# Antibody variants against a Shewanella TusA family sulfurtransferase

Target sequence: MQIFDLKTTRCPEAMIYVRRALSSAISDNFKGDLQLRTIEQSMKRDLPYYLAQLEHSDVKLISAITSPLEESVKERWLEDAEAIEDDLLNIDEQIIFNIKFS

Starting Fv (chains H: and L:, each numbered sequentially; target residues carry no prefix): VH: QVQLVQSGAEVRKPGASVTVSCKTSGYTRTDLSIVWVRQAPGQGLEWMGVIFRRRNTKYFAQKFKGRVTLTRDTSTSTVFMELSSLRSDDTAIYYCARYGTLPLKFGSTYALVFWGQGTLVTVSS VL: DIVMTQSPLSLPVTPGEAASISCRSSQSLLSSDGITYLDWYLQKPGQSPQLLIYLVSNRATGVPHRFSGSGSGTEFTLKISRVEAEDVGVYYCMQDLKTGTFGQGTKVEIK

Every structure and every change in binding described here is a computed prediction, and none has been measured.

## The heavy-chain loops

Q: What does H:K105R do in CDR-H3?

A: The variant ranks about level with the starting design, which remains the reference. H:Lys105 lies against target Gln2 and Phe30, whereas arginine keeps only Phe30. Next door, H:Phe106 picks up Ala25. Either long, positive side chain seems acceptable here.

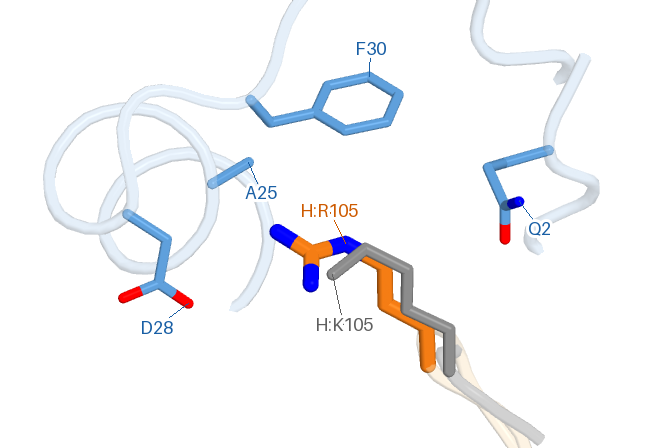
H:K105R with target Gln2, Ala25, Asp28 and Phe30, showing the old side chain in gray, the new one in orange and target residues in blue. Only one of the repeated predictions is pictured each time, with dashes for its possible hydrogen bonds; the description keeps to bonds found in a majority of the models.

Q: How does H:R54D, a charge reversal in CDR-H2, fare?

A: Computed binding goes down sharply. H:Arg54 rests on target Leu78 and hydrogen-bonds to the backbone of Asp80, Ala81 and Ala83. The variant cannot be placed reliably, so its contacts are unknown. Aspartate cannot donate those bonds, and its charge probably suits this acidic stretch poorly.

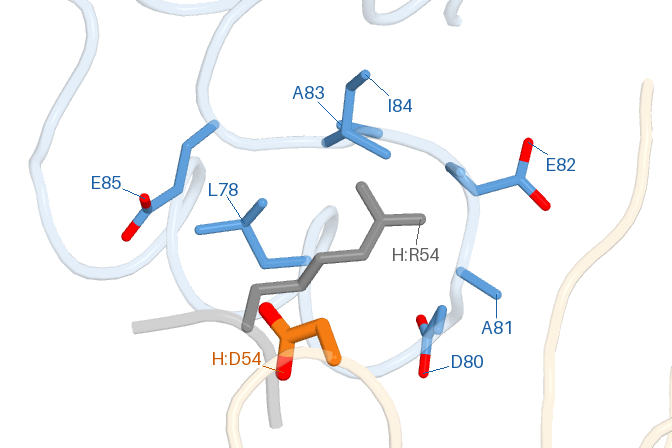
H:R54D with target Leu78 and the stretch from Asp80 to Glu85.

Q: What if H:F106L replaces an aromatic ring in CDR-H3?

A: The swap is predicted to be tolerated, but is not kept. H:Phe106 nestles among target Gln2, Phe4, Ala21 and Leu34, while leucine only grazes Gln2 and Ile3. Elsewhere, L:Lys98 gains contact with Ser72 and L:Ser32 loses its hydrogen bond to Glu70. The contacts do not explain why losing so much packing costs so little.

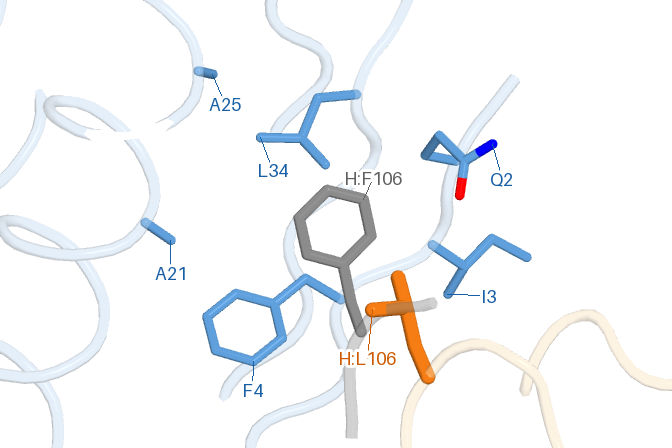
H:F106L with target Gln2, Ile3, Phe4, Ala21, Ala25 and Leu34.

Q: What follows from H:T57F in CDR-H2?

A: This variant ranks far worse. H:Thr57 touches and hydrogen-bonds to Glu75 on a target helix, and phenylalanine has no hydroxyl with which to do so. The prediction gives no dependable arrangement for the variant, but a bulky, wholly nonpolar ring may be a poor neighbour for that carboxylate.

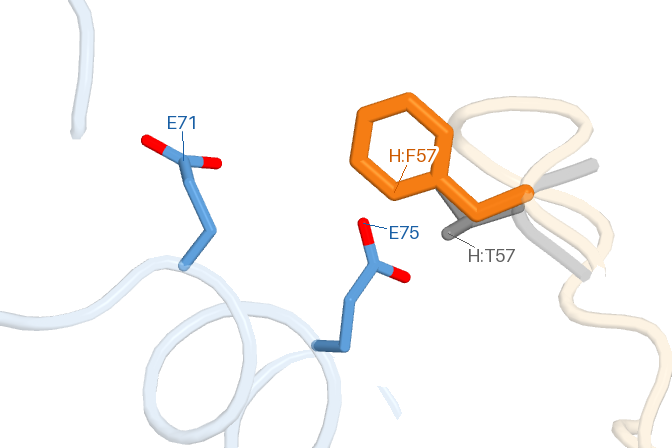
H:T57F laid onto the reference pose, with target Glu71 and Glu75.

Q: How does CDR-H1 respond to H:S33E?

A: The modelled interface deteriorates. H:Ser33 forms a hydrogen bond with target Glu79. Where the new glutamate would sit is uncertain, though it plausibly puts a negative charge beside another while removing a small hydrogen-bond donor.

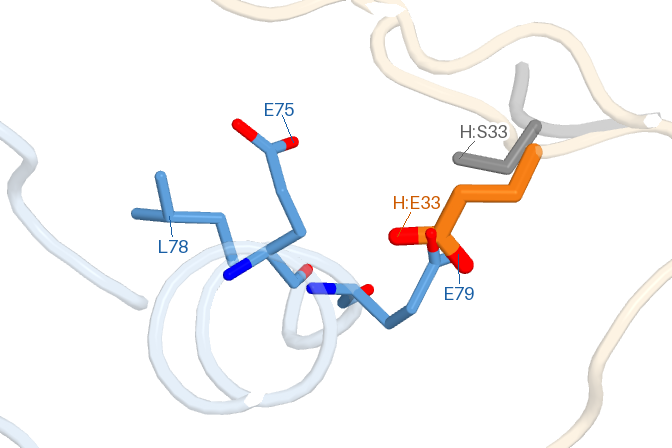
H:S33E laid onto the reference pose, with target Glu75, Leu78 and Glu79.

Q: What is the effect of H:S108R in CDR-H3?

A: The variant is predicted to bind worse. H:Ser108 hydrogen-bonds through its backbone to target Lys7. Arginine could in principle keep a backbone bond, but its placement is unresolved. Its bulk, or its positive charge near the lysine, may be responsible.

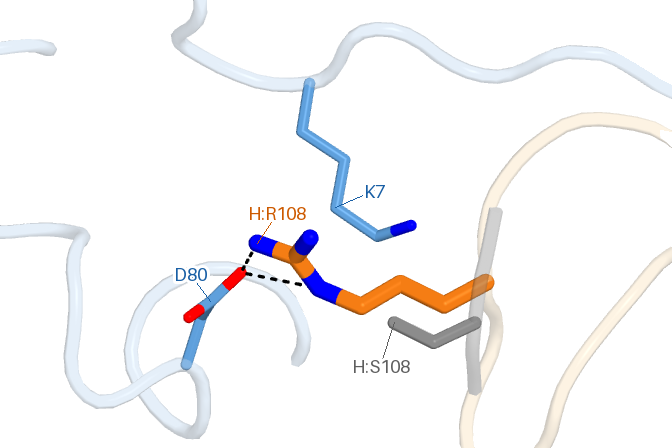
H:S108R with target Lys7 and Asp80.

## The light-chain loops

Q: What happens with L:D96Q in CDR-L3?

A: The swap is predicted to be damaging. The backbone of L:Asp96 hydrogen-bonds to target Arg76, and the variant yields no trustworthy geometry for comparison. A reasonable inference is that aspartate also attracts the arginine by charge, which neutral glutamine cannot do.

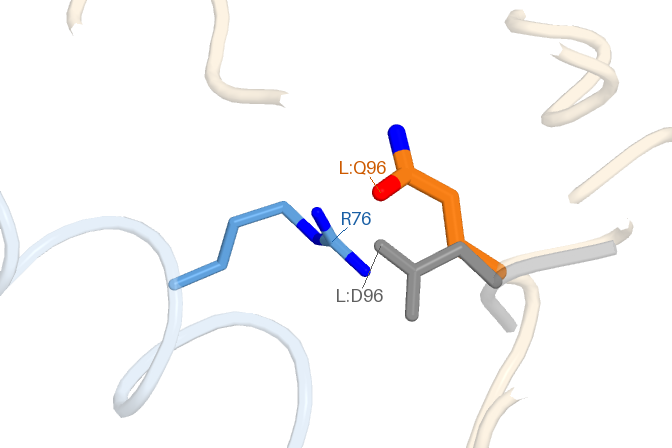
L:D96Q laid onto the reference pose, with target Arg76.

Q: How does L:I35Y in CDR-L1 compare with the reference?

A: It ranks far better and becomes the new reference. L:Ile35 scarcely reaches target Ile3, whereas tyrosine lies against both Ile3 and Asp5 on the same strand. The longer side chain appears to close a gap that the short, branched isoleucine leaves open.

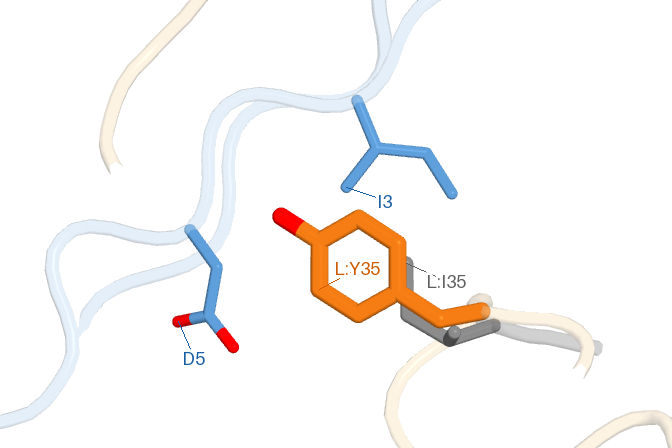
L:I35Y with target Ile3 and Asp5.

Q: And what about L:Y35M at the same position?

A: Computed binding is essentially unchanged, so tyrosine stays. Methionine holds on to target Ile3 but not Asp5. Heavy-chain contacts also shift: H:Phe52 moves from Glu75 to Glu79, H:Tyr59 gains a hydrogen bond to Glu75, and H:Arg54 loses one to the Ala81 backbone. Taken together, the residues tried here suggest that reaching Ile3 matters more than having a ring.

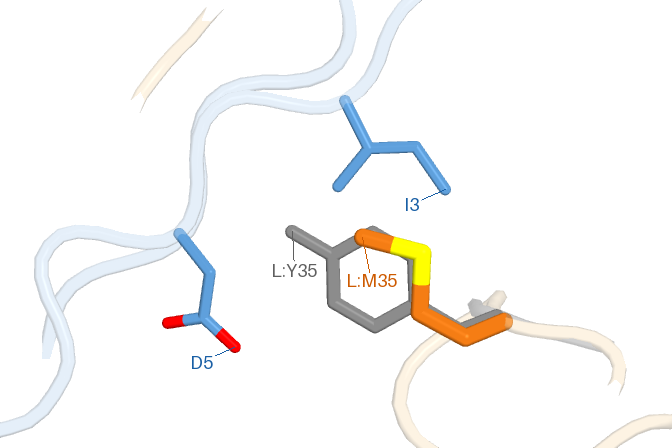
L:Y35M with target Ile3 and Asp5.

## CDR-H3 and CDR-H2

Q: What does H:Y110R do in CDR-H3?

A: The ranking hardly moves, and the swap is not kept. H:Tyr110 leans on target Glu79 and Asp80 and hydrogen-bonds to the Asp80 backbone. Arginine makes a salt bridge with Asp80, but comes close to the like-charged Arg76. Among other shifts, H:Tyr59 gains a hydrogen bond to Glu75, while H:Ser33 and H:Arg53 lose theirs to Glu79 and the Leu78 backbone. Gains and losses may cancel.

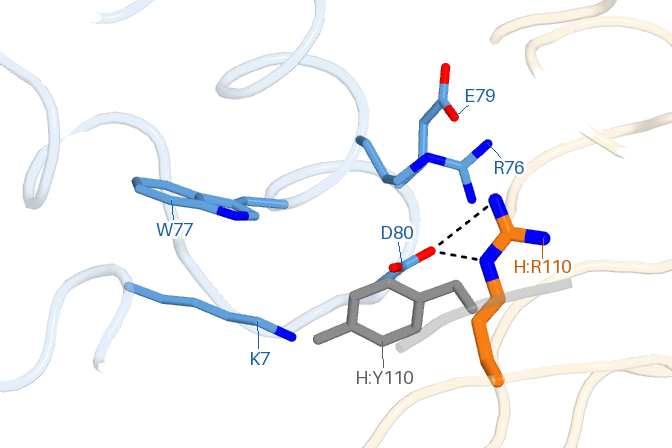
H:Y110R with target Lys7, Arg76, Trp77, Glu79 and Asp80.

Q: How does H:Y110V fare there?

A: Computed binding goes up, and this variant becomes the reference. Valine gives up tyrosine's hydrogen bond but fits against target Arg76, Glu79 and Asp80. Meanwhile H:Arg54 trades its bonds to the Ala81 and Ala83 backbone for a salt bridge with Glu71, also coming up against Lys74, and H:Arg53 leaves Glu79. A compact, neutral residue may suit the mixed charges around position 110, although the benefit could also come from the rearranged CDR-H2.

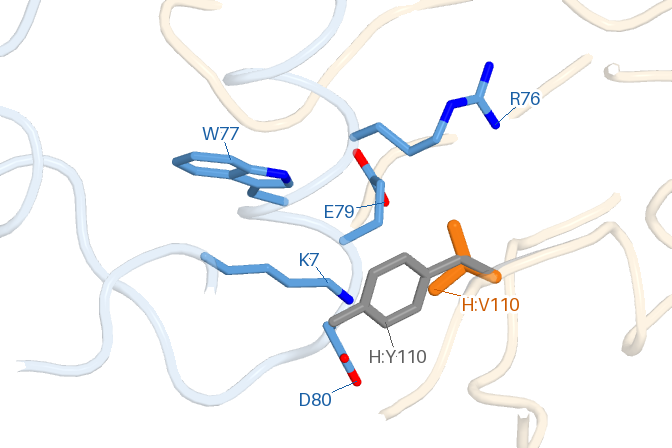
H:Y110V with target Lys7, Arg76, Trp77, Glu79 and Asp80.

Q: What comes of H:R54N in CDR-H2?

A: The variant ranks worse. In this reference, H:Arg54 forms salt bridges with target Glu71 and Glu85 and stretches along Lys74, Glu75 and Leu78. Asparagine merely brushes Leu78, Ala83 and Glu85, and both H:Phe52 and H:Thr57 lose packing against Glu75. As with aspartate earlier, the likely problem is the loss of both reach and positive charge.

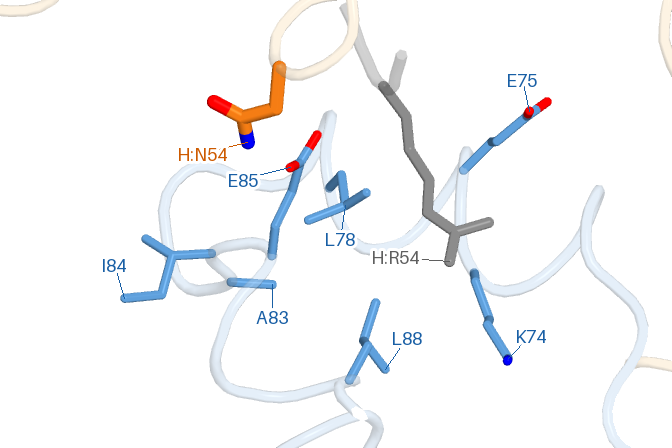
H:R54N with target residues including Lys74, Glu75, Leu78, Ala83 and Glu85.

Q: What is the result of H:T109L in CDR-H3?

A: The modelled interface deteriorates greatly. H:Thr109 makes only glancing contact with target Lys7, and leucine finds no consistent partner. Farther off, H:Arg54 loses its Glu71 salt bridge and its contact with Lys74, while H:Arg53 regains Glu79. The local contacts do not account for so large a drop. Threonine may help hold the loop in shape.

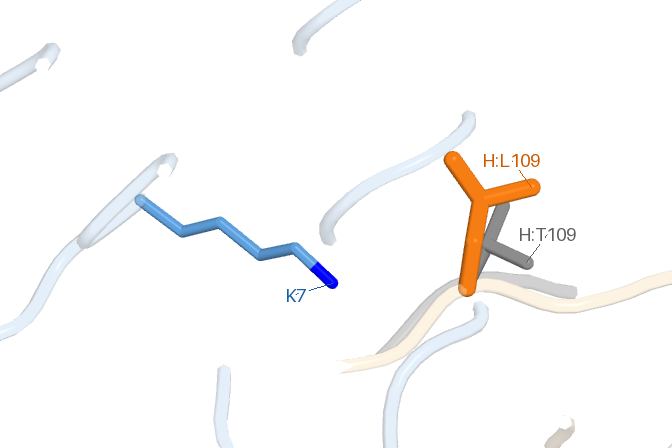
H:T109L with target Lys7.

## CDR-H2 along the acidic helix

Q: What happens when H:F52R exchanges a ring for a positive charge?

A: The swap is predicted to be advantageous and is carried into the reference. H:Phe52 simply rests against target Glu75. Arginine preserves that contact and adds salt bridges to Glu75 and Glu79, a helical turn apart, which probably explains the gain. In addition, H:Tyr27 and H:Leu32 meet Ala81, and H:Arg53 bonds to the Asp80 backbone. Some contacts are lost, including a hydrogen bond from H:Ser108 to Asp80.

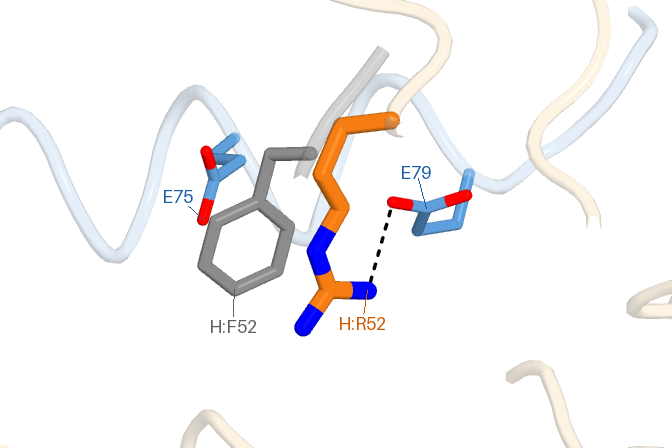
H:F52R with target Glu75 and Glu79.

Q: How does the neighbouring swap H:R53L turn out?

A: The variant is predicted to bind worse. H:Arg53 hydrogen-bonds to the target backbone at Leu78, Asp80 and Ala83, while leucine makes no lasting contact. H:Arg54 takes over the Asp80 and Ala83 bonds but abandons its Glu71 salt bridge. This suggests that one arginine cannot do both jobs.

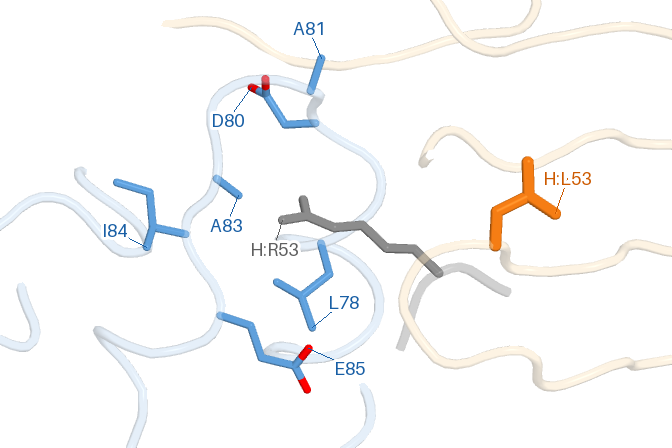
H:R53L with target Leu78, Asp80, Ala81, Ala83, Ile84 and Glu85.

Q: What does H:T57Y do in the same loop?

A: It ranks about the same, leaving the reference unchanged. By now H:Thr57 is only in marginal contact with target Glu75. Tyrosine reaches both Glu71 and Glu75 and hydrogen-bonds to Glu71. However, H:Arg52 loses packing against Glu75, and H:Asp31 approaches the similarly negative Glu85, perhaps offsetting the gain. The hydroxyl may be why tyrosine is tolerated where phenylalanine is not, but the two swaps are made in different references.

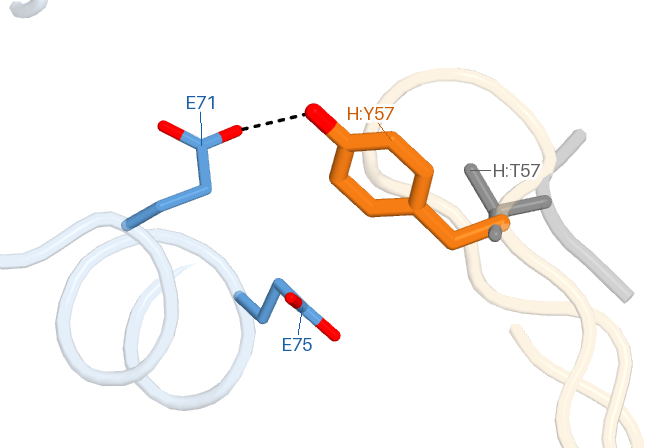
H:T57Y with target Glu71 and Glu75.

## The whole interface

The best design combines L:I35Y, H:Y110V and H:F52R. It ranks far better than the start, and its interface is predicted with confidence.

Its sequence: VH: QVQLVQSGAEVRKPGASVTVSCKTSGYTRTDLSIVWVRQAPGQGLEWMGVIRRRRNTKYFAQKFKGRVTLTRDTSTSTVFMELSSLRSDDTAIYYCARYGTLPLKFGSTVALVFWGQGTLVTVSS VL: DIVMTQSPLSLPVTPGEAASISCRSSQSLLSSDGYTYLDWYLQKPGQSPQLLIYLVSNRATGVPHRFSGSGSGTEFTLKISRVEAEDVGVYYCMQDLKTGTFGQGTKVEIK

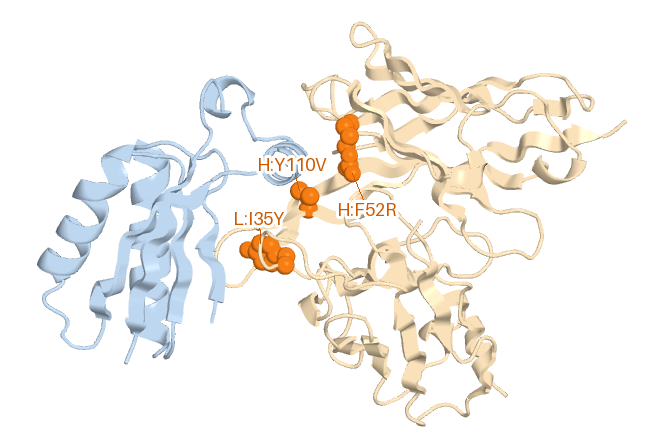
The whole final complex, with the target in pale blue, the binder in pale orange and side chains that differ from the start as orange spheres.

Q: What does this target want from a binder?

A: The predictions favor long, positive side chains in CDR-H2, facing the acidic stretch from target Glu71 to Glu85. H:Arg52 pairs with Glu75 and Glu79, H:Arg53 bonds to the backbone from Leu78 onward, and H:Arg54 pairs with Glu71 and Glu85. Small, polar H:Ser33 serves Glu79, and negative L:Asp96 complements Arg76, forming a salt bridge in the final model.

Elsewhere, fit seems to matter most. Light-chain position 35 favors a residue long enough to reach target Ile3, such as tyrosine or methionine. At heavy-chain position 110, compact valine ranks above tyrosine, while arginine brings no gain. H:Lys105 and H:Phe106 contact the target but tolerate arginine and leucine, respectively.

The predictions argue against acidic residues at heavy-chain positions 33 and 54, shorter neutral replacements for H:Arg53 or H:Arg54, and glutamine in place of L:Asp96. They also disfavor phenylalanine at heavy-chain position 57 and the larger residues tried in place of H:Ser108 and H:Thr109, even though that threonine has little direct contact with the target.